# Reading a minibinder's interface with a Coriobacteriales Tat signal domain protein

The surface in question belongs to a Tat pathway signal sequence domain protein from Coriobacteriales. It runs from an acidic helical stretch across strands and loops that mix polar and hydrophobic side chains.

Target sequence: MGNLTRRNFVLGSLGVASMFGLAACGGNATTESQELSQEEMLEQAEELDLEAFHEMDSENEAKAKQEYDGKIFRCTAIIGDINPTYVRVGQVILGQFCNTLCVELSEDELASLSKEQEITVCGKFQYVQVESRLVDAFIVE

Starting binder, 66 residues: QYDLSLFRKFSRKHRKMFRAVLKELAEAETVEEIEEVLESFKREFPGPEADEVFDFLDELIKELLQ

All structures and binding effects here are computed, not measured. Each step modifies the best design so far, the template.

## Step 1

Carrying Tyr2Trp, the binder is predicted to bind less well than the starting template. The substitution enlarges a ring in its N-terminal loop, but neither design docks reliably, so contacts cannot explain the loss.

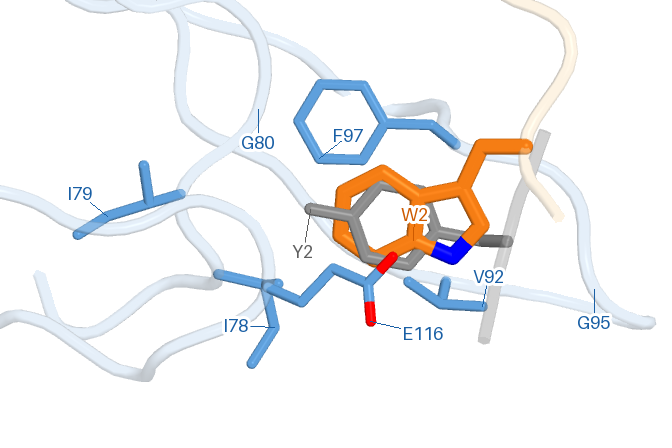
Tyr2Trp, with the old side chain gray, the new one orange, and target residues including Ile78, Phe97 and Glu116 blue. These views use one predicted model apiece and draw its polar contacts as dashes; only those that persist from model to model count as bonds in the text.

## Step 2

When introduced together, Asp3Glu + Lys16Met + Leu64Val impair predicted binding. The binder's loop acid lengthens, helix 2 loses a positive charge and a helix 4 side chain shrinks. Placement on the target remains uncertain.

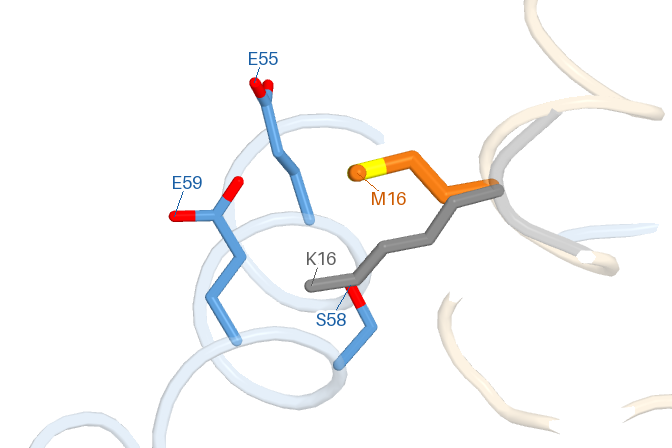
Lys16Met with target Glu55, Ser58 and Glu59.

## Step 3

Against the target, the Asp3Lys + Phe7Ile + Arg15Phe variant is expected to perform worse than the template. It reverses a loop charge, removes a ring from helix 1 and adds one to helix 2, with no dependable interface to interpret.

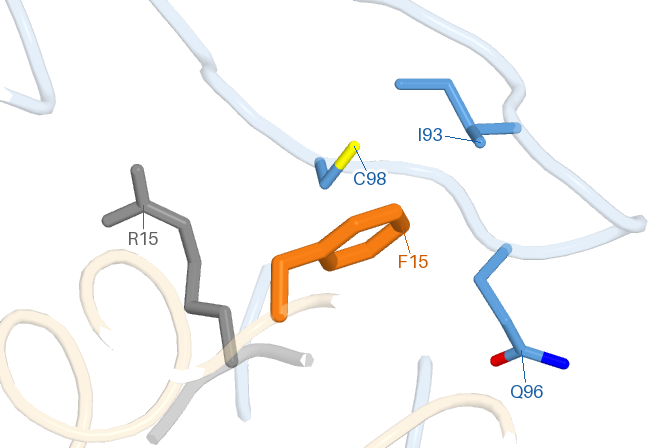
Arg15Phe with target Ile93, Gln96 and Cys98.

## Step 4

For predicted binding, Arg19Glu is detrimental. Turning a helix 2 base into an acid may suit this acidic target poorly, although the docking is too uncertain to show it.

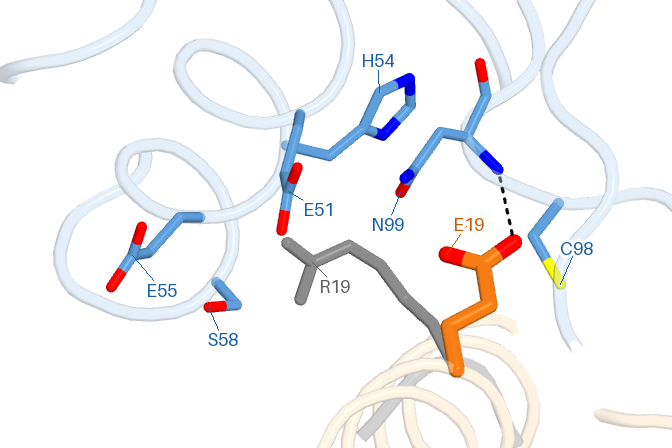
Arg19Glu with target Glu51, His54, Glu55 and Asn99.

## Step 5

When you put Asp3Gln into the binder, computed affinity falls. Swapping the loop acid for a longer, neutral amide leaves the complex ill defined, and the starting design remains the template.

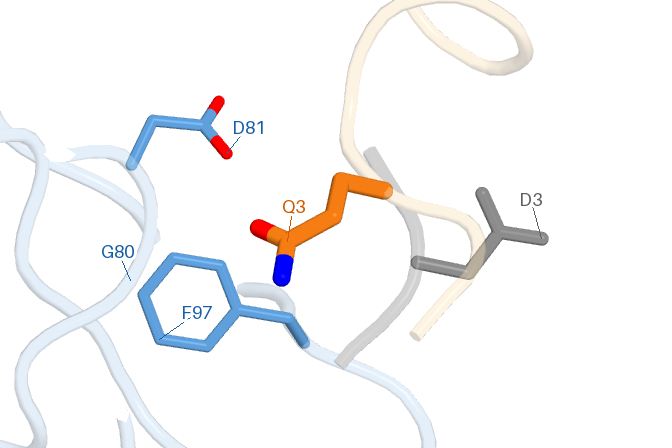
Asp3Gln with target Gly80, Asp81 and Phe97.

## Step 6

Carrying Phe18Ala, the binder improves in predicted binding and becomes the template. It now adopts a defined pose, yet its Ala18, in helix 2, makes no persistent target contact. The effect is presumably indirect: removing the bulky ring may let the helices settle into an arrangement that fits the surface.

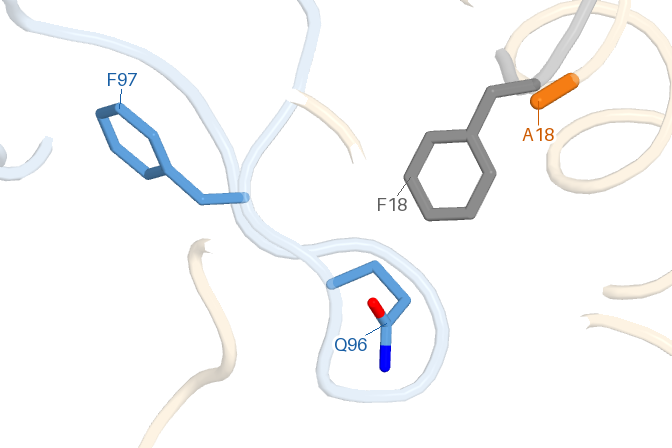
Phe18Ala with target Gln96 and Phe97.

## Step 7

Introduced into this template, Gln1Ser + Lys16Tyr + Phe56Asn severely impair modelled binding, and the pose becomes uncertain. In the template, the backbone of binder Gln1 hydrogen-bonds to target Glu116, Lys16 forms a salt bridge with target Glu61, and Phe56 in helix 4 rests against target Gln96. A small polar asparagine seems a poor replacement for that ring, but its effect is not isolated.

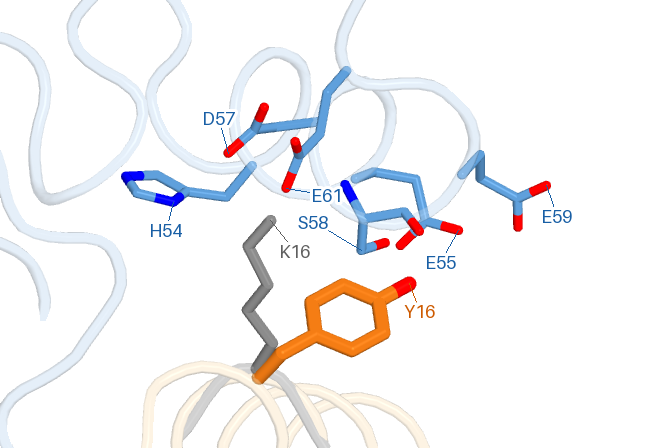
Lys16Tyr with target His54, Asp57, Ser58 and Glu61.

## Step 8

The Phe7Ile + Phe56Tyr + Leu60Tyr variant is predicted to perform far worse than the template, and no longer docks convincingly. Binder Phe7 normally lies against target Arg88 and Glu131, while binder Phe56 and Leu60 both meet target Gln96. Two tyrosines may crowd that glutamine, and isoleucine lacks a flat face to offer the arginine.

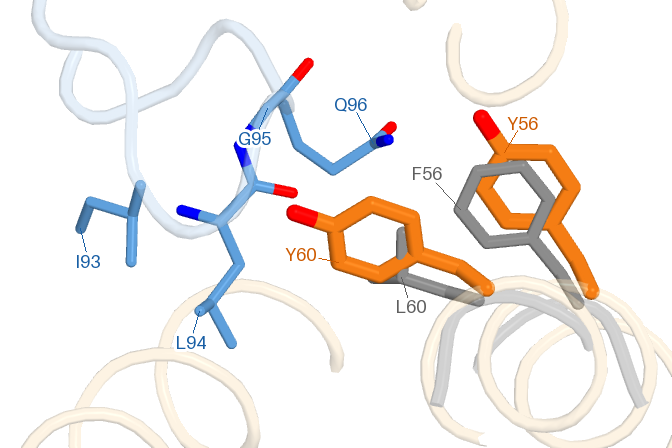
Leu60Tyr and Phe56Tyr with target Ile93, Leu94, Gly95 and Gln96.

## Step 9

For computed binding, Arg15Ile + Arg19Glu + Leu25Tyr is strongly detrimental, leaving no reliable pose. In the template, Arg15 and Leu25 only graze the target, whereas Arg19 pairs with target Glu55, hydrogen-bonds to target Asn99 and leans on target His54. Glutamate there would face a like charge, which makes it the likeliest culprit and agrees with step 4.

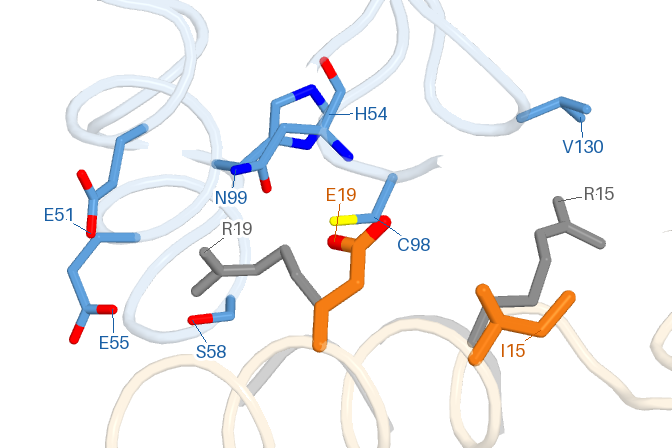
Arg19Glu and Arg15Ile with target His54, Glu55, Asn99 and Val130.

## Step 10

When you put Phe7Tyr into the binder, predicted affinity roughly holds, and the template is kept. The ring stays against target Arg88, exchanges contact with target Glu131 for Asp81 and Phe97, and gains a hydrogen bond to that aspartate. The bond may only repay the cost of stripping water from the hydroxyl.

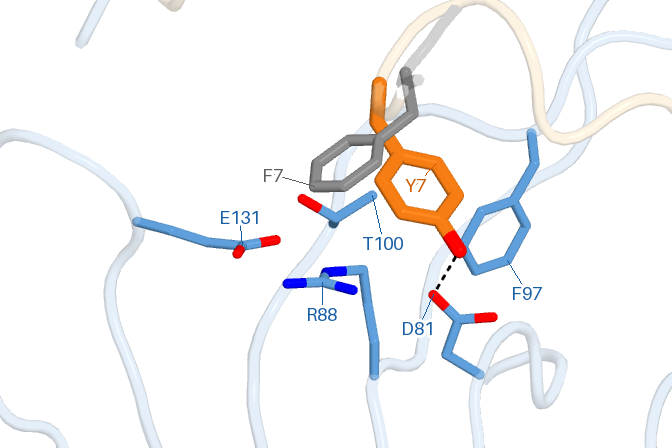
Phe7Tyr with target Asp81, Arg88, Phe97 and Glu131.

## Step 11

Carrying Phe7Arg + Arg12Val + Lys16His, the binder is greatly impaired in predicted binding and loses its defined placement. The template's Arg12 and Lys16 both form salt bridges with target Glu61, which valine and a mostly neutral histidine are unlikely to replace. Binder Arg7 could also repel target Arg88.

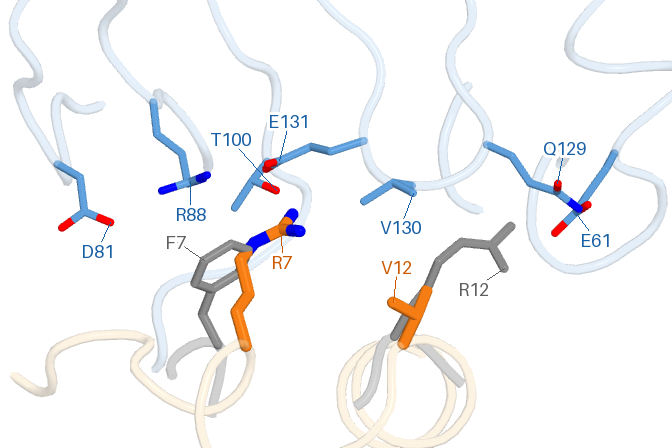
Phe7Arg and Arg12Val with target Glu61, Asp81, Arg88 and Gln129.

## Step 12

When introduced together, Arg8Ala + Arg19Gln + Leu64Ala sharply weaken modelled binding, and docking becomes unreliable. They remove the charges that pair binder Arg8 with target Asp81 and binder Arg19 with target Glu55, and trim the side chain meeting target Leu94. Any of these losses could matter.

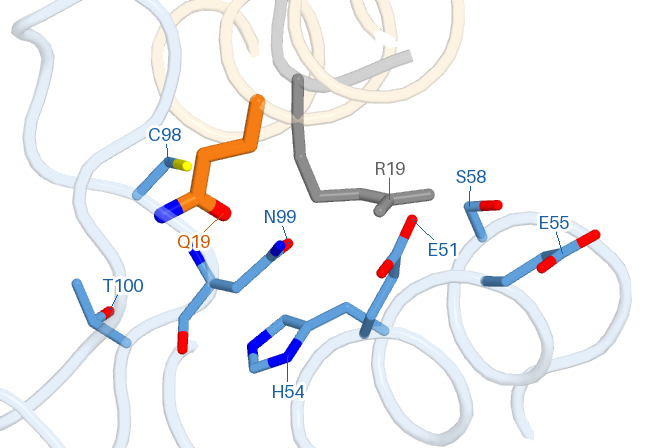
Arg19Gln with target Glu51, His54, Glu55 and Asn99.

## Step 13

Against the target, the Asp3Asn + Leu22Asp + Leu25Ile variant is expected to do far worse than the template, and finds no settled pose. Binder Asp3 holds target Gly95 and Phe97 through main-chain hydrogen bonds, which asparagine could preserve. Suspicion falls more on binder position 22, where a charge replaces a leucine nestled against target Leu94 and Gln96.

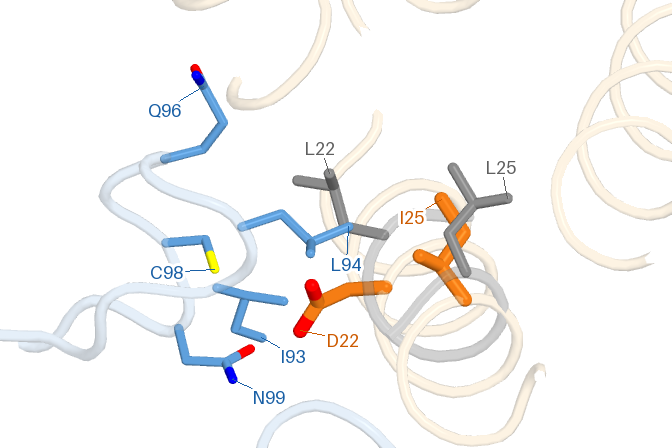
Leu22Asp and Leu25Ile with target Ile93, Leu94 and Gln96.

## Step 14

For predicted binding, Phe7Tyr + Arg12Lys + Lys16Tyr is strongly beneficial, and all three enter the template. Binder Tyr7 hydrogen-bonds to target Asp81 and Arg88. Binder Lys12 keeps the arginine's links to target Glu61 and the Gln129 backbone, adding a salt bridge to target Asp57 and a hydrogen bond to target Tyr127. Binder Tyr16 gives up the lysine's salt bridge to lie along target His54, Asp57 and Ser58, hydrogen-bonding to the first two.

Since Phe7Tyr alone is about neutral, the gain seems to need one or both helix 2 substitutions. They may cooperate, with lysine satisfying the acids while tyrosine covers the helix. Lys16Tyr also features in the loss at step 7, so context evidently matters.

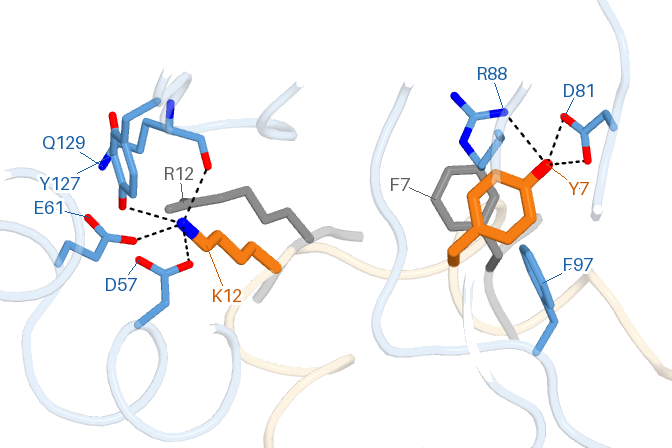
Arg12Lys and Phe7Tyr with target Asp57, Glu61, Asp81, Arg88 and Tyr127.

## Step 15

When you put Tyr2Ile + Leu6Phe + Leu25Ile into the binder, computed affinity falls. Binder Ile2 retains the tyrosine's contacts with target Val92, Phe97 and Glu116 but loses those with Ile78, Ile79, Gly80 and Gly95. Binder position 6 stays peripheral, and Ile25 sits more snugly against target Leu94. The smaller footprint at position 2 is a possible cause, but is not tested alone.

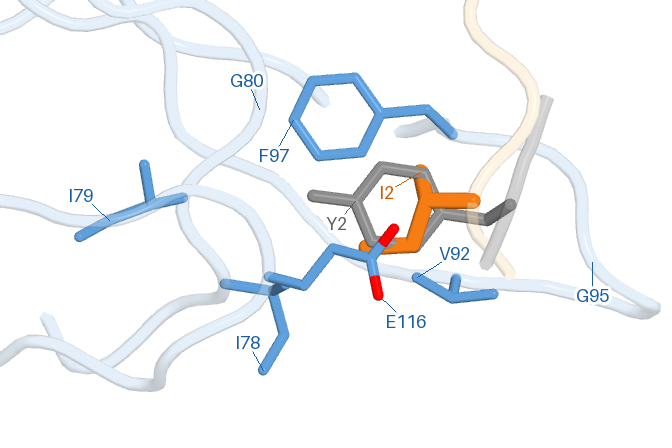
Tyr2Ile with target Ile78, Val92, Phe97 and Glu116.

## Step 16

Carrying Asp3Asn + Tyr16Phe + Leu25Ile, the binder is predicted to bind far less well than the template. Its Asn3 keeps the main-chain bonds, but Phe16 loses the hydrogen bonds to target His54 and Asp57 and lies against target Glu55 and Ser58. Nearby, binder Arg19 rearranges its contacts. The missing hydroxyl is a plausible cause, though the other two substitutions also appear only in losing variants.

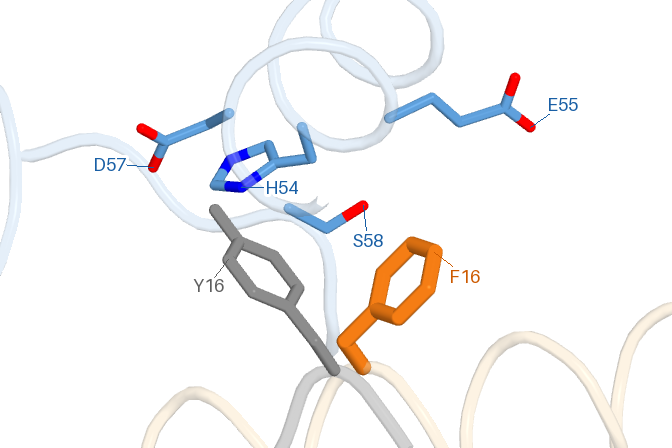
Tyr16Phe with target His54, Glu55, Asp57 and Ser58.

## Step 17

Introduced into the template, Tyr2Glu + Asp3Asn + Tyr7Met greatly impair modelled binding, and the pose shifts. Binder Glu2 has no lasting contact, perhaps repelled by target Glu116, and Asn3 loses the main-chain pairing. Binder Met7 meets target Gln96 instead of Asp81 and Arg88, while binder Arg8 comes close to the like charge of target Arg88.

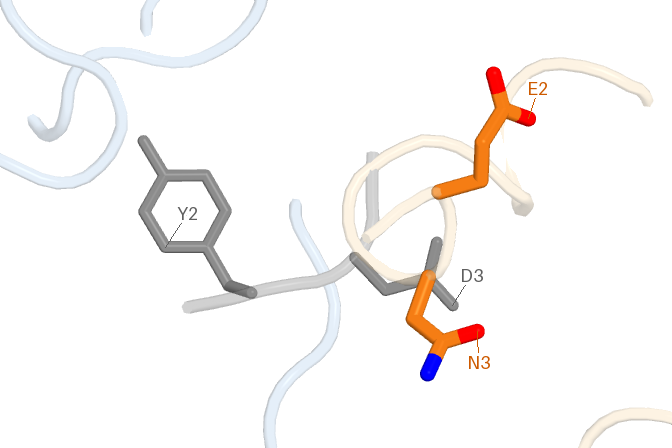
Tyr2Glu and Asp3Asn, with the template laid onto the variant's pose.

## Step 18

The Tyr2Ile + Leu60Val + Glu63Lys variant is predicted to outperform the template, and replaces it. Binder Ile2 has the same reduced footprint as in step 15, so that loss can be tolerated. In helix 4, Val60 settles against target Gln96, which the leucine only brushes. Binder Lys63 has no stable partner but may improve overall charge complementarity. No single substitution can take the credit.

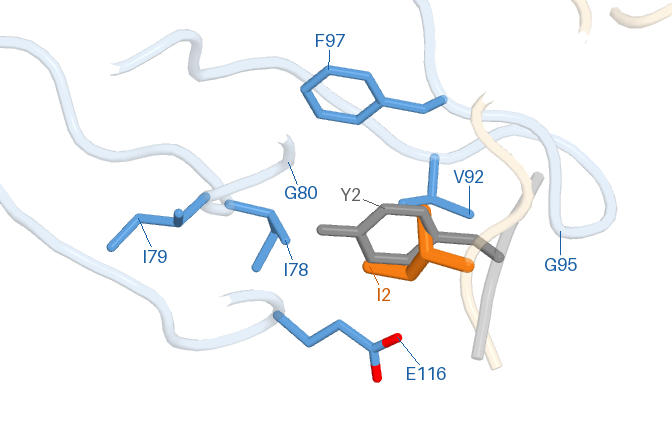
Tyr2Ile with target Gly80, Val92, Phe97 and Glu116.

## Step 19

For predicted binding, Leu4Tyr + Leu22Gln + Leu64Phe is strongly detrimental. Binder Tyr4 adds contact with target Lys115, and Phe64 stays on target Leu94. Binder Gln22, however, lets go of target Ile93 and Gln96, and binder Arg19 loses its salt bridge to target Glu55. As in step 13, a polar side chain at position 22 is a reasonable suspect.

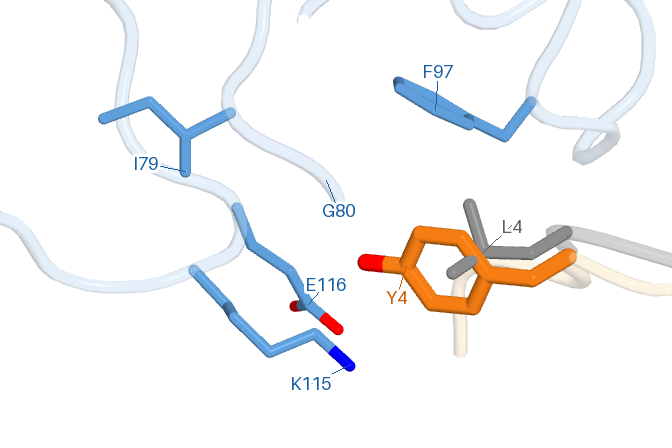
Leu4Tyr with target Gly80, Phe97 and Lys115.

## What this target wants

The best design comes from step 18 and is predicted to bind far better than the start. It carries Tyr2Ile + Phe7Tyr + Arg12Lys + Lys16Tyr + Phe18Ala + Leu60Val + Glu63Lys.

Final sequence: QIDLSLYRKFSKKHRYMARAVLKELAEAETVEEIEEVLESFKREFPGPEADEVFDFLDEVIKKLLQ

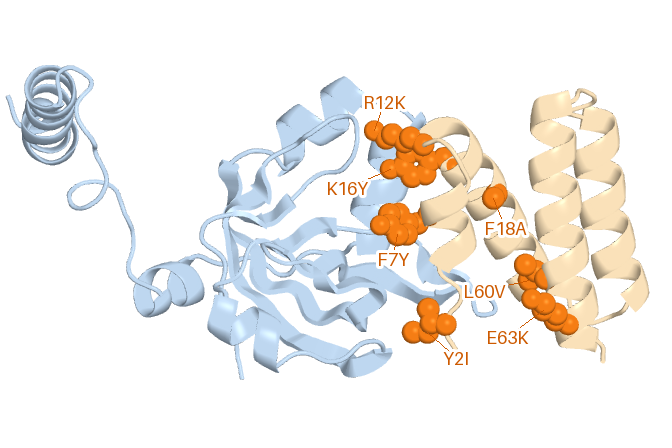
The final complex, with the target pale blue, the binder pale orange and side chains that differ from the start as orange spheres.

The predictions favor positive charges facing the target's acids: binder Arg8 at target Asp81, Lys12 at target Asp57 and Glu61, and Arg19 and Lys23 around target Glu51 and Glu55. They also favor an aromatic ring at binder position 7, against target Arg88, and a hydrogen-bonding tyrosine at 16, alongside binder Lys12.

Elsewhere the modelled preference is hydrophobic. Binder positions 2 and 4 cover target Phe97, flanking the main-chain pairing at position 3, while binder Leu22, Ala26, Phe56, Val60 and Leu64 surround target Leu94 and Gln96. Away from direct contact, alanine is preferred to phenylalanine at binder position 18.

The predictions argue against an acid at binder position 19. With less certainty, because those substitutions come in groups, they also disfavor an acid at 2, a polar residue at 22, loss of the ring at 7 or the hydroxyl at 16, and tyrosines at 56 and 60.